The target is a DUF4019 domain-containing protein from Parasphingorhabdus.

Target sequence: MTEGAEMAETAVERLHMDYNAERFDKIYDAATKEYKAATTREMNNRLFKTIRKRLGKVVDAKRTGWNVNATTNGTFVSLVYETEFEKGKGQESYQMKVYDGSAKMNGFNVNSPELMVELEE

Starting binder sequence: SEEAEKEAESFFRDVRASYLRLARQFGGDEEEYEKIFQKLKAKYKKKLAKAPEEDDPEVYDELYDALILLMQQERSRILQQQ

Everything here, structures and outcomes alike, is computed by a structure prediction model, and none of it has been tested in the lab.

## Trial 1: A17R/R21H/K47R

Two edits sit on the binder's first helix and one on its second. Ala17 has no steady contact with the target. Arg21 hydrogen-bonds to the backbone of target Ala37 and rests against Ala37 and Ala38. Lys47 touches nothing steadily.

For the A17R/R21H/K47R variant, predicted affinity for the target relative to the best design so far, here the starting binder, rises. All three edits are carried forward.

The binder shifts in its modelled pose. Arg17 now hydrogen-bonds to the backbone of target Ala37 and Ala38, while His21 lies against Glu34 and Ala38 and bonds to the backbone of Asn106. Arg47 only grazes Leu119. Binder Ser18 also gains hydrogen bonds to Ala38 and Thr39. A likely reason is that the first helix now meets more of the target's polar groups, though the edits can't be separated.

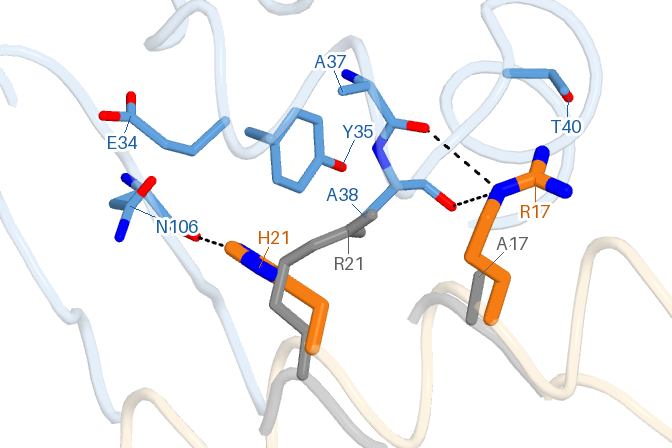
Close-up of A17R and R21H, with the old side chains in gray, the new ones in orange and target residues including Ala37, Ala38 and Asn106 in blue; the old binder is laid onto the new pose. In every panel, a dashed line is a polar contact in that particular model; only those that persist from model to model count as bonds in the text.

## Trial 2: S18A/F26L/Q73Y

On the first helix, Ser18 bonds to target Ala38 and Thr39 and packs against Thr39 and Met43. Further along, Phe26 covers Ser93, Tyr94, Gln95 and Gly107. On the third helix, Gln73 hydrogen-bonds to the backbone of Leu115 and sits against Met116.

The complex formed by the target and the binder bearing S18A/F26L/Q73Y is predicted to be much looser than with the best design so far, which stays unchanged.

The model no longer settles on a clear placement, so the new contacts can't be read. Alanine lacks the hydroxyl that serine offers Thr39, and leucine lacks phenylalanine's aromatic ring; either loss could contribute.

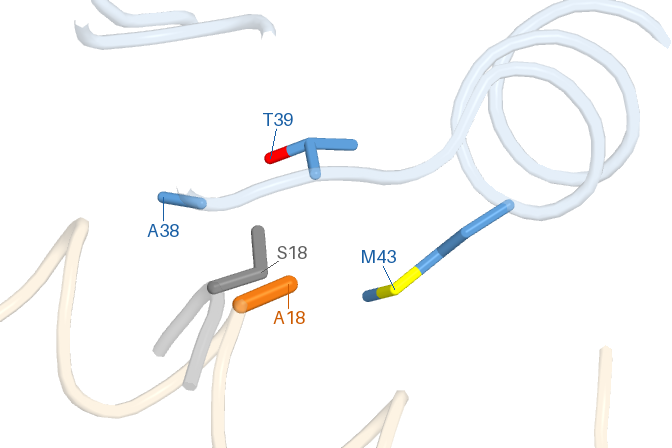
Close-up of S18A near target residues Ala38, Thr39 and Met43, with the variant laid onto the earlier design's pose.

## Trial 3: I68V/Q72L

Both positions are on the third helix. Ile68 packs against target Arg46 and Leu47. Gln72 packs against Leu47 and Asn109 and hydrogen-bonds to the backbone of Val110.

If you make I68V/Q72L in this binder, predicted binding to the target goes down relative to the best design so far, so neither edit is kept.

Val68 keeps its neighbors and adds Thr50. Leu72 holds Leu47 and reaches Ile51, but gives up Asn109 and the bond to Val110. The likelier cost is at 72, where a greasy side chain can't replace glutamine's hydrogen bond.

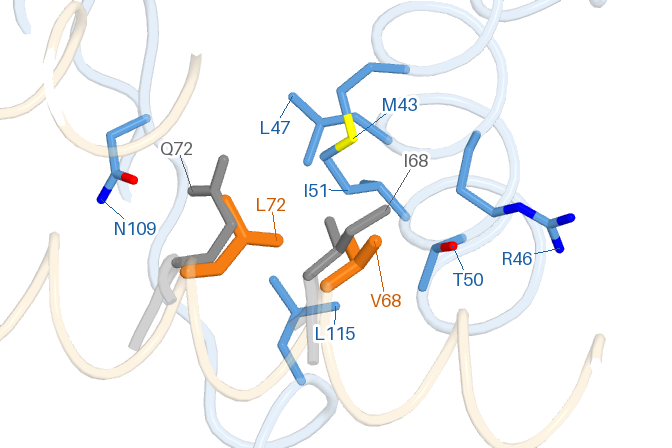
Close-up of I68V and Q72L, with target residues including Arg46, Leu47 and Asn109.

## Trial 4: D65Y/Q72E/R75Y

All three edits fall on the third helix. Asp65 forms salt bridges with target Arg46 and Lys53 and a hydrogen bond with Thr50. Gln72 makes the contacts described above, and Arg75 lies against Asn109.

D65Y/Q72E/R75Y on the binder: predicted binding down vs. the best design so far, which carries on as before.

Tyr65 finds new partners in Thr50, Arg54 and Leu115, including a bond to Leu115's backbone. Glu72 hardly meets Asn109 and Val110, and Tyr75 has no steady contact. One plausible reason is the loss of Asp65's negative charge beside two basic target residues, even though binder Glu62 picks up salt bridges with Lys53 and Arg54.

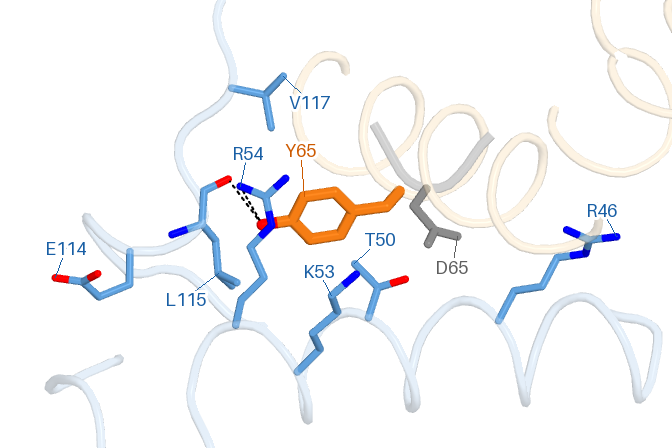
Close-up of D65Y, with target residues including Arg46, Thr50, Lys53 and Leu115.

## Trial 5: K43N/D65S/A66I

Lys43, on the second helix, only grazes target Leu119. On the third, Asp65 holds Arg46, Lys53 and Thr50, while Ala66 sits lightly near Val117.

For the K43N/D65S/A66I variant, predicted affinity for the target relative to the best design so far falls, and the edits are dropped.

Asn43 and Ile66 pack more fully against Leu119 and Val117. Ser65 keeps the hydrogen bond to Thr50 but, being uncharged, loses both salt bridges. The pose also shifts, and Arg17 loses its bonds to the target's Ala37 and Ala38. The lost charge probably matters, but the shift blurs the picture.

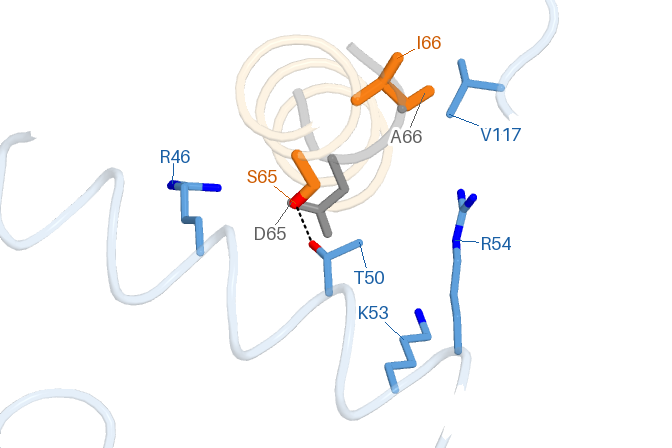
Close-up of D65S and A66I, with target residues including Arg46, Thr50, Lys53 and Val117.

## Trial 6: S18D/Q25E

Both residues are on the first helix. Ser18 bonds to target Ala38 and Thr39. Gln25 has a backbone hydrogen bond to Gln95, packs against it, and bonds to Asn106 through its side chain.

The complex formed by the target and the binder bearing S18D/Q25E is predicted to be much looser than with the best design so far, which remains the one to build on.

Asp18 is left with slight contact to Ala38 and Thr39, and Glu25 with nothing steady. The pose moves too, costing Arg17 its bond to Ala37. Placing negative charge where small or neutral polar groups had fitted is a likely problem.

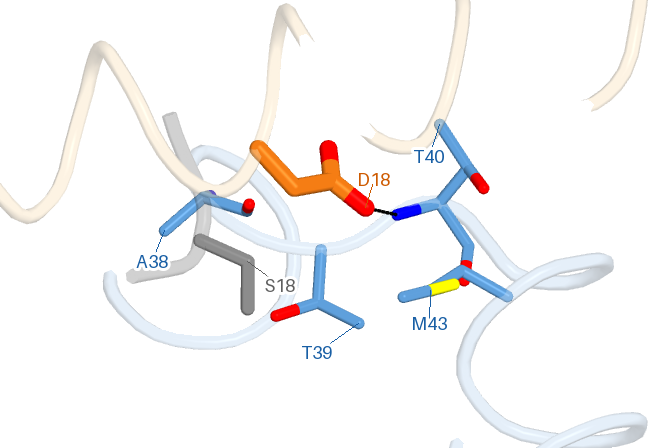
Close-up of S18D, with target residues Ala38, Thr39, Thr40 and Met43.

## Trial 7: S18Q/L22R/L70W

Ser18 makes its bonds to target Ala38 and Thr39, and Leu22, also on the first helix, packs against Gly107. Leu70, on the third helix, rests on Val117 and Leu119.

If you make S18Q/L22R/L70W in this binder, predicted binding to the target goes down sharply against the best design so far. None of the edits is kept.

There is no clear placement to interpret. All three new side chains are larger, so crowding is a reasonable suspicion, but nothing shows which one matters most.

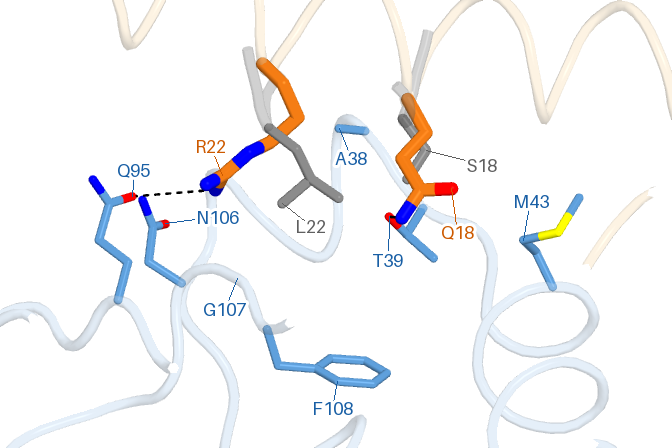
Close-up of S18Q and L22R, with target residues including Ala38, Thr39, Met43 and Gly107.

## Trial 8: H21S/K43Y/Y64Q

His21, on the first helix, touches target Glu34 and Ala38 and bonds to the backbone of Asn106. Lys43, on the second, grazes Leu119. Tyr64, on the third, packs against Arg46.

H21S/K43Y/Y64Q on the binder: predicted binding down vs. the best design so far, which is left as it was.

Tyr43 packs against Leu119 and Glu120, and Gln64 adds a hydrogen bond to Arg46. Ser21, however, keeps only Ala38. Serine is probably too short to replace histidine's reach, a loss the gains elsewhere don't seem to cover.

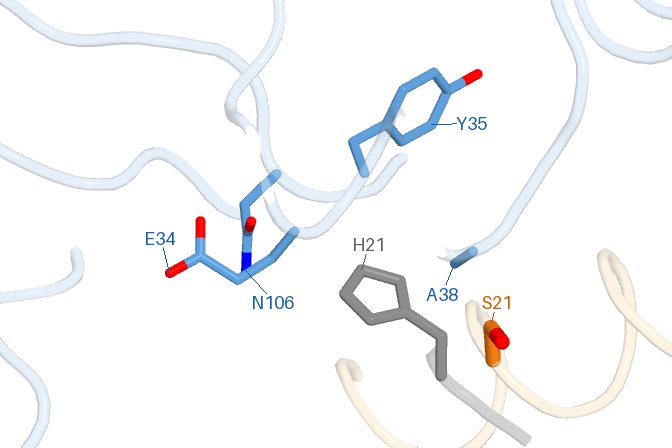
Close-up of H21S, with target residues Glu34, Tyr35, Ala38 and Asn106.

## Trial 9: D14M/S76T

Asp14, on the first helix, lies against target Thr40. Ser76, on the third, hydrogen-bonds to Asn109 and to the backbone of Val110, and packs against Asn111.

For the D14M/S76T variant, predicted affinity for the target relative to the best design so far falls, so both positions revert.

Met14 turns to Met43 instead of Thr40. Thr76 keeps Asn109 and Asn111 but loses the bond to Val110. Threonine's extra bulk may disturb a snug polar contact, although D14M could share the blame.

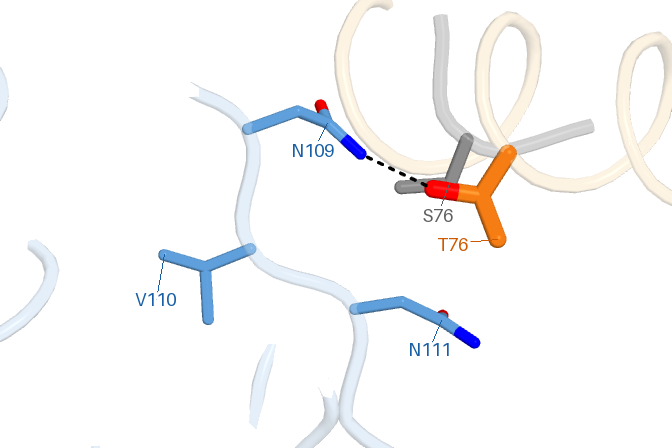
Close-up of S76T, with target residues Asn109, Val110 and Asn111.

## Trial 10: D14Y/R17W/L22W

These edits line the first helix. Asp14 rests on target Thr40, Arg17 bonds to the backbone of Ala37 and Ala38, and Leu22 packs against Gly107.

The complex formed by the target and the binder bearing D14Y/R17W/L22W is predicted to be looser than with the best design so far, which stands.

Tyr14 bonds to Thr40 and reaches Met43, and Trp22 bonds to Thr39 and to Ala38's backbone. Trp17 has only slight contact, and the unedited Ser18 loses its bonds to Ala38 and Thr39. The bulky aromatics may be displacing a better set of polar contacts.

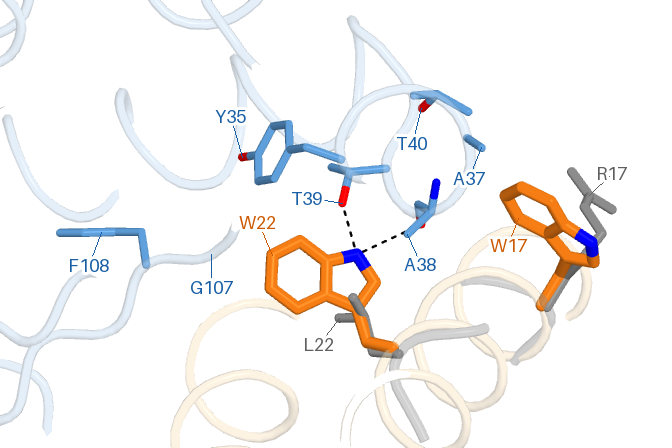
Close-up of R17W and L22W, with target residues including Ala37, Ala38, Thr39 and Gly107; the old binder is laid onto the new pose.

## Trial 11: F26K/K50S/D65N

Phe26, on the first helix, covers target Ser93, Tyr94, Gln95 and Gly107. Lys50, on the second, bonds to the backbone of Glu121. Asp65, on the third, pairs with Arg46 and Lys53 and bonds to Thr50.

If you make F26K/K50S/D65N in this binder, predicted binding to the target goes down by a wide margin against the best design so far, and the edits go no further.

The new contacts can't be read from an unsettled pose. Asparagine is close to aspartate in size but has no charge, and lysine replaces an aromatic ring with a charged chain. Both are plausible costs.

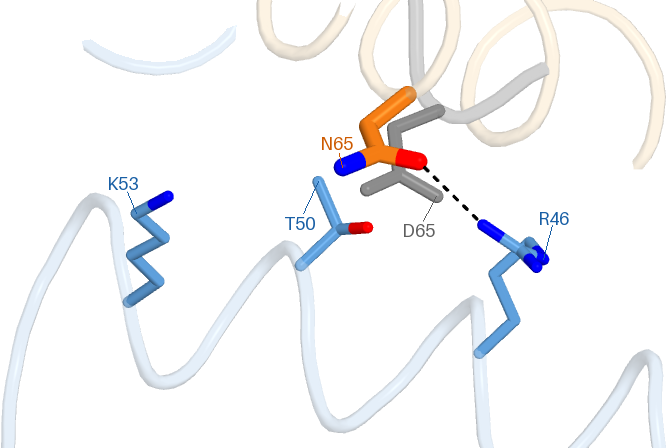
Close-up of D65N, with target residues Arg46, Thr50 and Lys53.

## Trial 12: V15P/I68T/S76G

Val15, on the first helix, packs against target Met43. On the third, Ile68 packs against Arg46 and Leu47, and Ser76 bonds to Asn109 and the backbone of Val110.

V15P/I68T/S76G on the binder: predicted binding far down vs. the best design so far, which is retained.

No dependable placement emerges. Proline is a poor fit inside a helix, so V15P may harm the binder's own shape, but the other two edits could matter as well.

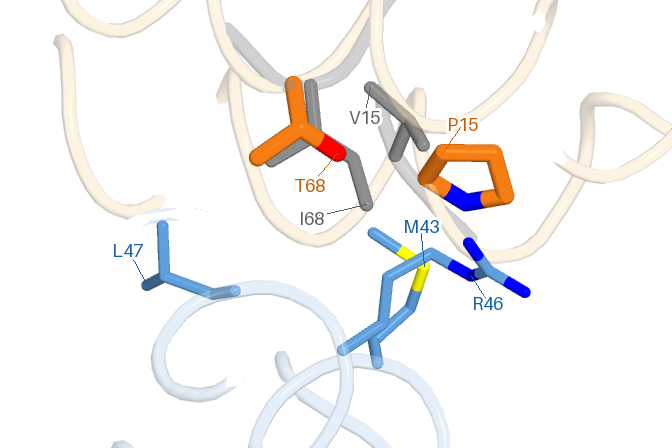
Close-up of V15P and I68T, with target residues Met43, Arg46 and Leu47.

## Trial 13: Q25R/Q73R/L79R

Gln25, on the first helix, contacts target Gln95 and Asn106. On the third, Gln73 bonds to the backbone of Leu115 and packs against Met116, while Leu79 skims Asn109.

For the Q25R/Q73R/L79R variant, predicted affinity for the target relative to the best design so far falls steeply. The arginines are not carried forward.

The pose is too uncertain to show what they touch. Three added positive charges, each on a longer side chain, probably suit these neutral surroundings poorly.

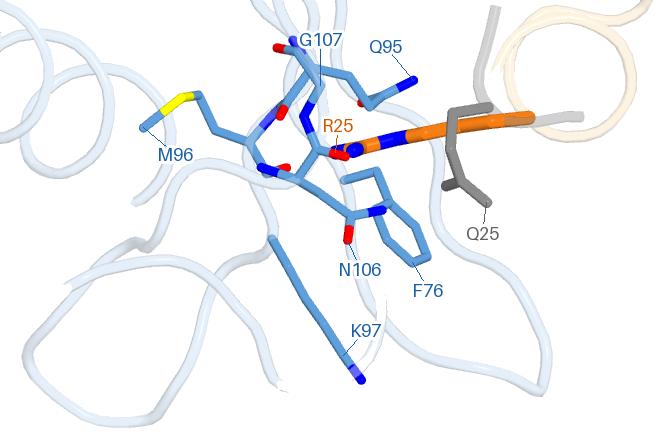
Close-up of Q25R, with target residues including Gln95 and Asn106; the variant is laid onto the earlier design's pose.

## Trial 14: K50R/D61K/D65L

Lys50, on the second helix, bonds to the backbone of target Glu121. On the third, Asp61 forms a salt bridge with Arg46, and Asp65 pairs with Arg46 and Lys53.

The complex formed by the target and the binder bearing K50R/D61K/D65L is predicted to be looser than with the best design so far, so the acids return.

Arg50 skims Glu120 and Glu121, Lys61 has no steady partner, and Leu65 hardly meets Thr50. Removing two negative charges near basic target residues is the likely reason.

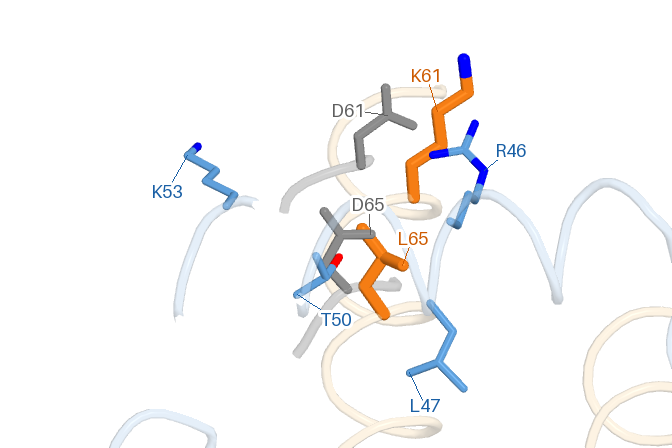
Close-up of D61K and D65L, with target residues Arg46, Leu47, Thr50 and Lys53.

## Trial 15: Y44R/Y64P/L69F

Tyr44, on the second helix, grazes target Leu119. On the third, Tyr64 packs against Arg46, and Leu69 nestles among Thr50, Arg54, Leu115 and Val117.

If you make Y44R/Y64P/L69F in this binder, predicted binding to the target goes down heavily relative to the best design so far, which is unchanged.

The placement is unclear again. Phe69 may be too large for leucine's place, but proline within the third helix is an equally good suspect.

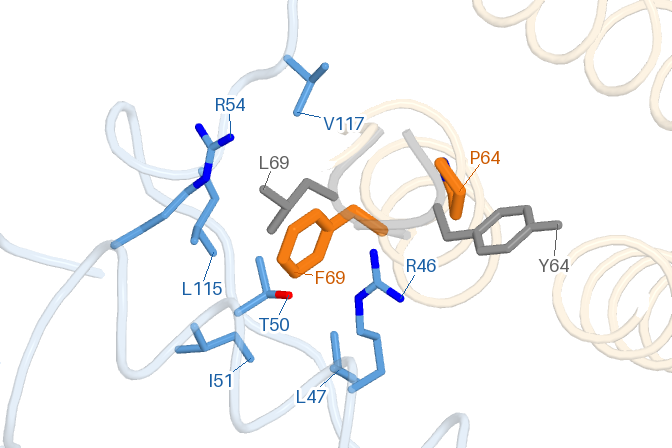
Close-up of Y64P and L69F, with target residues including Arg46, Thr50, Leu115 and Val117.

## Trial 16: R17F/S76G

Arg17, on the first helix, bonds to the backbone of target Ala37 and Ala38. Ser76, on the third, bonds to Asn109 and to Val110's backbone and packs against Asn111.

R17F/S76G on the binder: predicted binding down vs. the best design so far, and both edits are set aside.

Phe17 finds no steady contact. Gly76 has only a backbone hydrogen bond to Asn109. Both edits remove polar side chains that had partners, which is probably the cost.

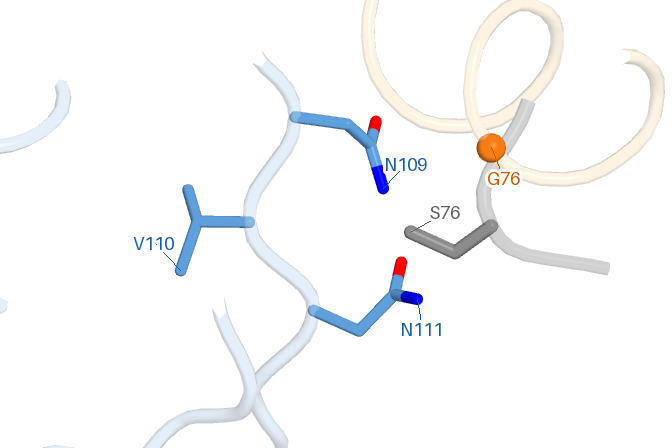
Close-up of S76G, with target residues Asn109, Val110 and Asn111.

## Trial 17: Y44F/L79M

Tyr44, on the second helix, only grazes target Leu119. Leu79, near the end of the third, is similarly loose against Asn109.

For the Y44F/L79M variant, predicted affinity for the target relative to the best design so far rises. Both edits are carried forward.

Phe44 now packs against Leu119, and Met79 against Asn109. Phenylalanine lacks tyrosine's polar hydroxyl, which may suit greasy Leu119 better, but the two edits' shares are unknown.

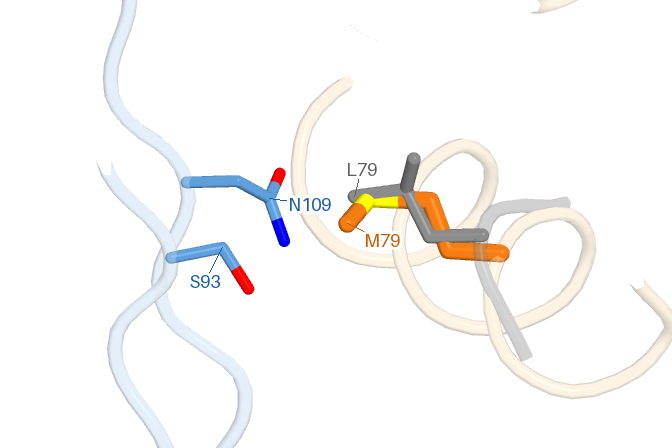
Close-up of L79M, with target residues Ser93 and Asn109.

## Trial 18: Y64K/L70A/R75Q

All three positions are on the third helix. Tyr64 packs against target Arg46, and Leu70 against Val117 and Leu119. Arg75 bonds to Asn109 and to the backbone of Phe108.

The complex formed by the target and the binder bearing Y64K/L70A/R75Q is predicted to be tighter than with the best design so far, and it takes over that role.

Lys64 still packs against Arg46 despite their like charges. Ala70 retains only slight contact, and Gln75 keeps Asn109 but not Phe108. Gln72 gains a backbone hydrogen bond to Asn109, while Phe44 loses Leu119. These contacts don't clearly explain the improvement.

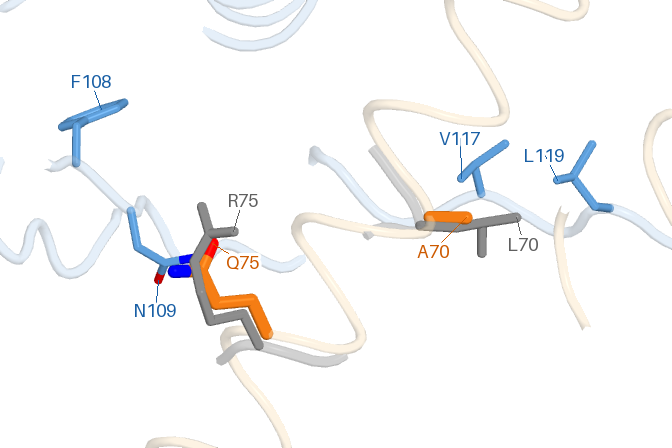
Close-up of L70A and R75Q, with target residues Phe108, Asn109, Val117 and Leu119.

## Trial 19: H21R/F26Y/R47L

On the first helix, His21 touches target Glu34, Ala38 and Asn106, and Phe26 covers a patch from Ser93 to Gln95 plus Gly107 and Phe108. Arg47, on the second, bonds to the backbone of Glu118 and packs against Leu119.

If you make H21R/F26Y/R47L in this binder, predicted binding to the target goes down relative to the best design so far, which stays in place.

Arg21 keeps histidine's contacts and adds a bond to Asn106's side chain. Tyr26, however, holds only Gln95, and Leu47 loses its bond to Glu118. Tyrosine's added hydroxyl may fit poorly in that patch.

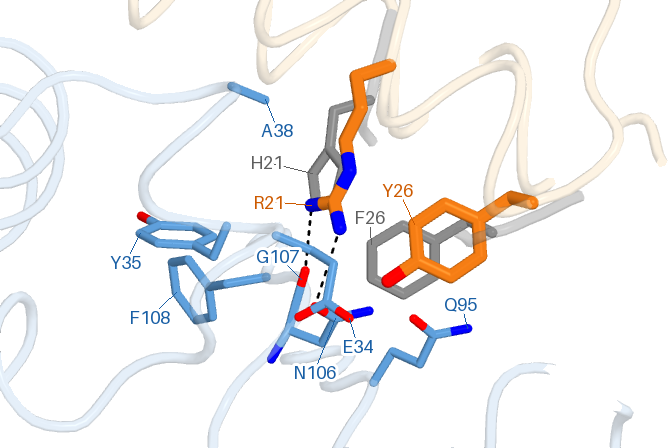
Close-up of H21R and F26Y, with target residues including Glu34, Gln95, Asn106 and Gly107.

## The final design

The overall best is the design from trial 18, which combines A17R/R21H/K47R, Y44F/L79M and Y64K/L70A/R75Q. Its predicted affinity is far above that of the starting binder.

Final binder sequence: SEEAEKEAESFFRDVRRSYLHLARQFGGDEEEYEKIFQKLKAKFKKRLAKAPEEDDPEVYDELKDALILAMQQEQSRIMQQQ

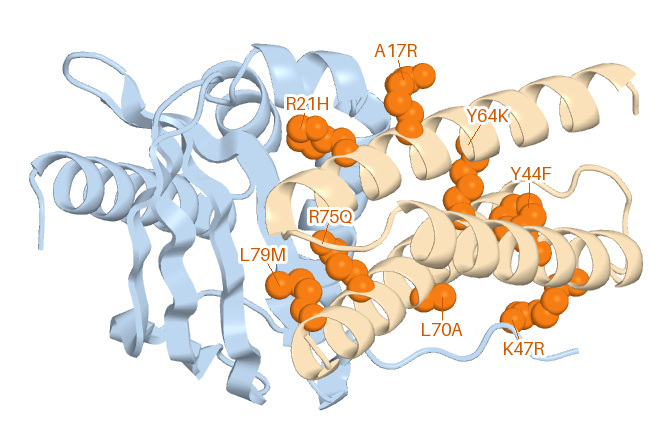
The whole final complex, with the target in pale blue, the binder in pale orange and the side chains that differ from the start as orange spheres.

## What this target wants from a binder

The predictions favor a first helix with small and polar groups in set places. Ser18 bonds to target Ala38 and Thr39, and alanine, aspartate and glutamine all came with large losses there. Arg17 reaches the backbone of Ala37 and Ala38, which phenylalanine and tryptophan did not match. Gln25 does better neutral than charged. Phe26 calls for a plain aromatic ring: leucine, lysine and even tyrosine fared worse.

On the third helix, the clearest need is negative charge facing target Arg46 and Lys53. Asp65 lost out when changed to tyrosine, serine, asparagine or leucine, and Asp61 supports it. Gln72 and Ser76 serve the polar stretch around Asn109 and Val110, where greasy, charged or merely resized replacements did not help. Ile68 and Leu69 supply the greasy contacts between them.

The edges are more forgiving. Position 44 accepts phenylalanine, 79 methionine, 70 alanine and 75 glutamine, all within winning combinations. Lys64 is tolerated beside Arg46, but that is no general case for positive charge there.

What the predictions disfavor is proline within the helices, extra bulk at Ser18, and loss of the acids facing Arg46. Nearly every edit was tried alongside others, so these are patterns rather than isolated effects.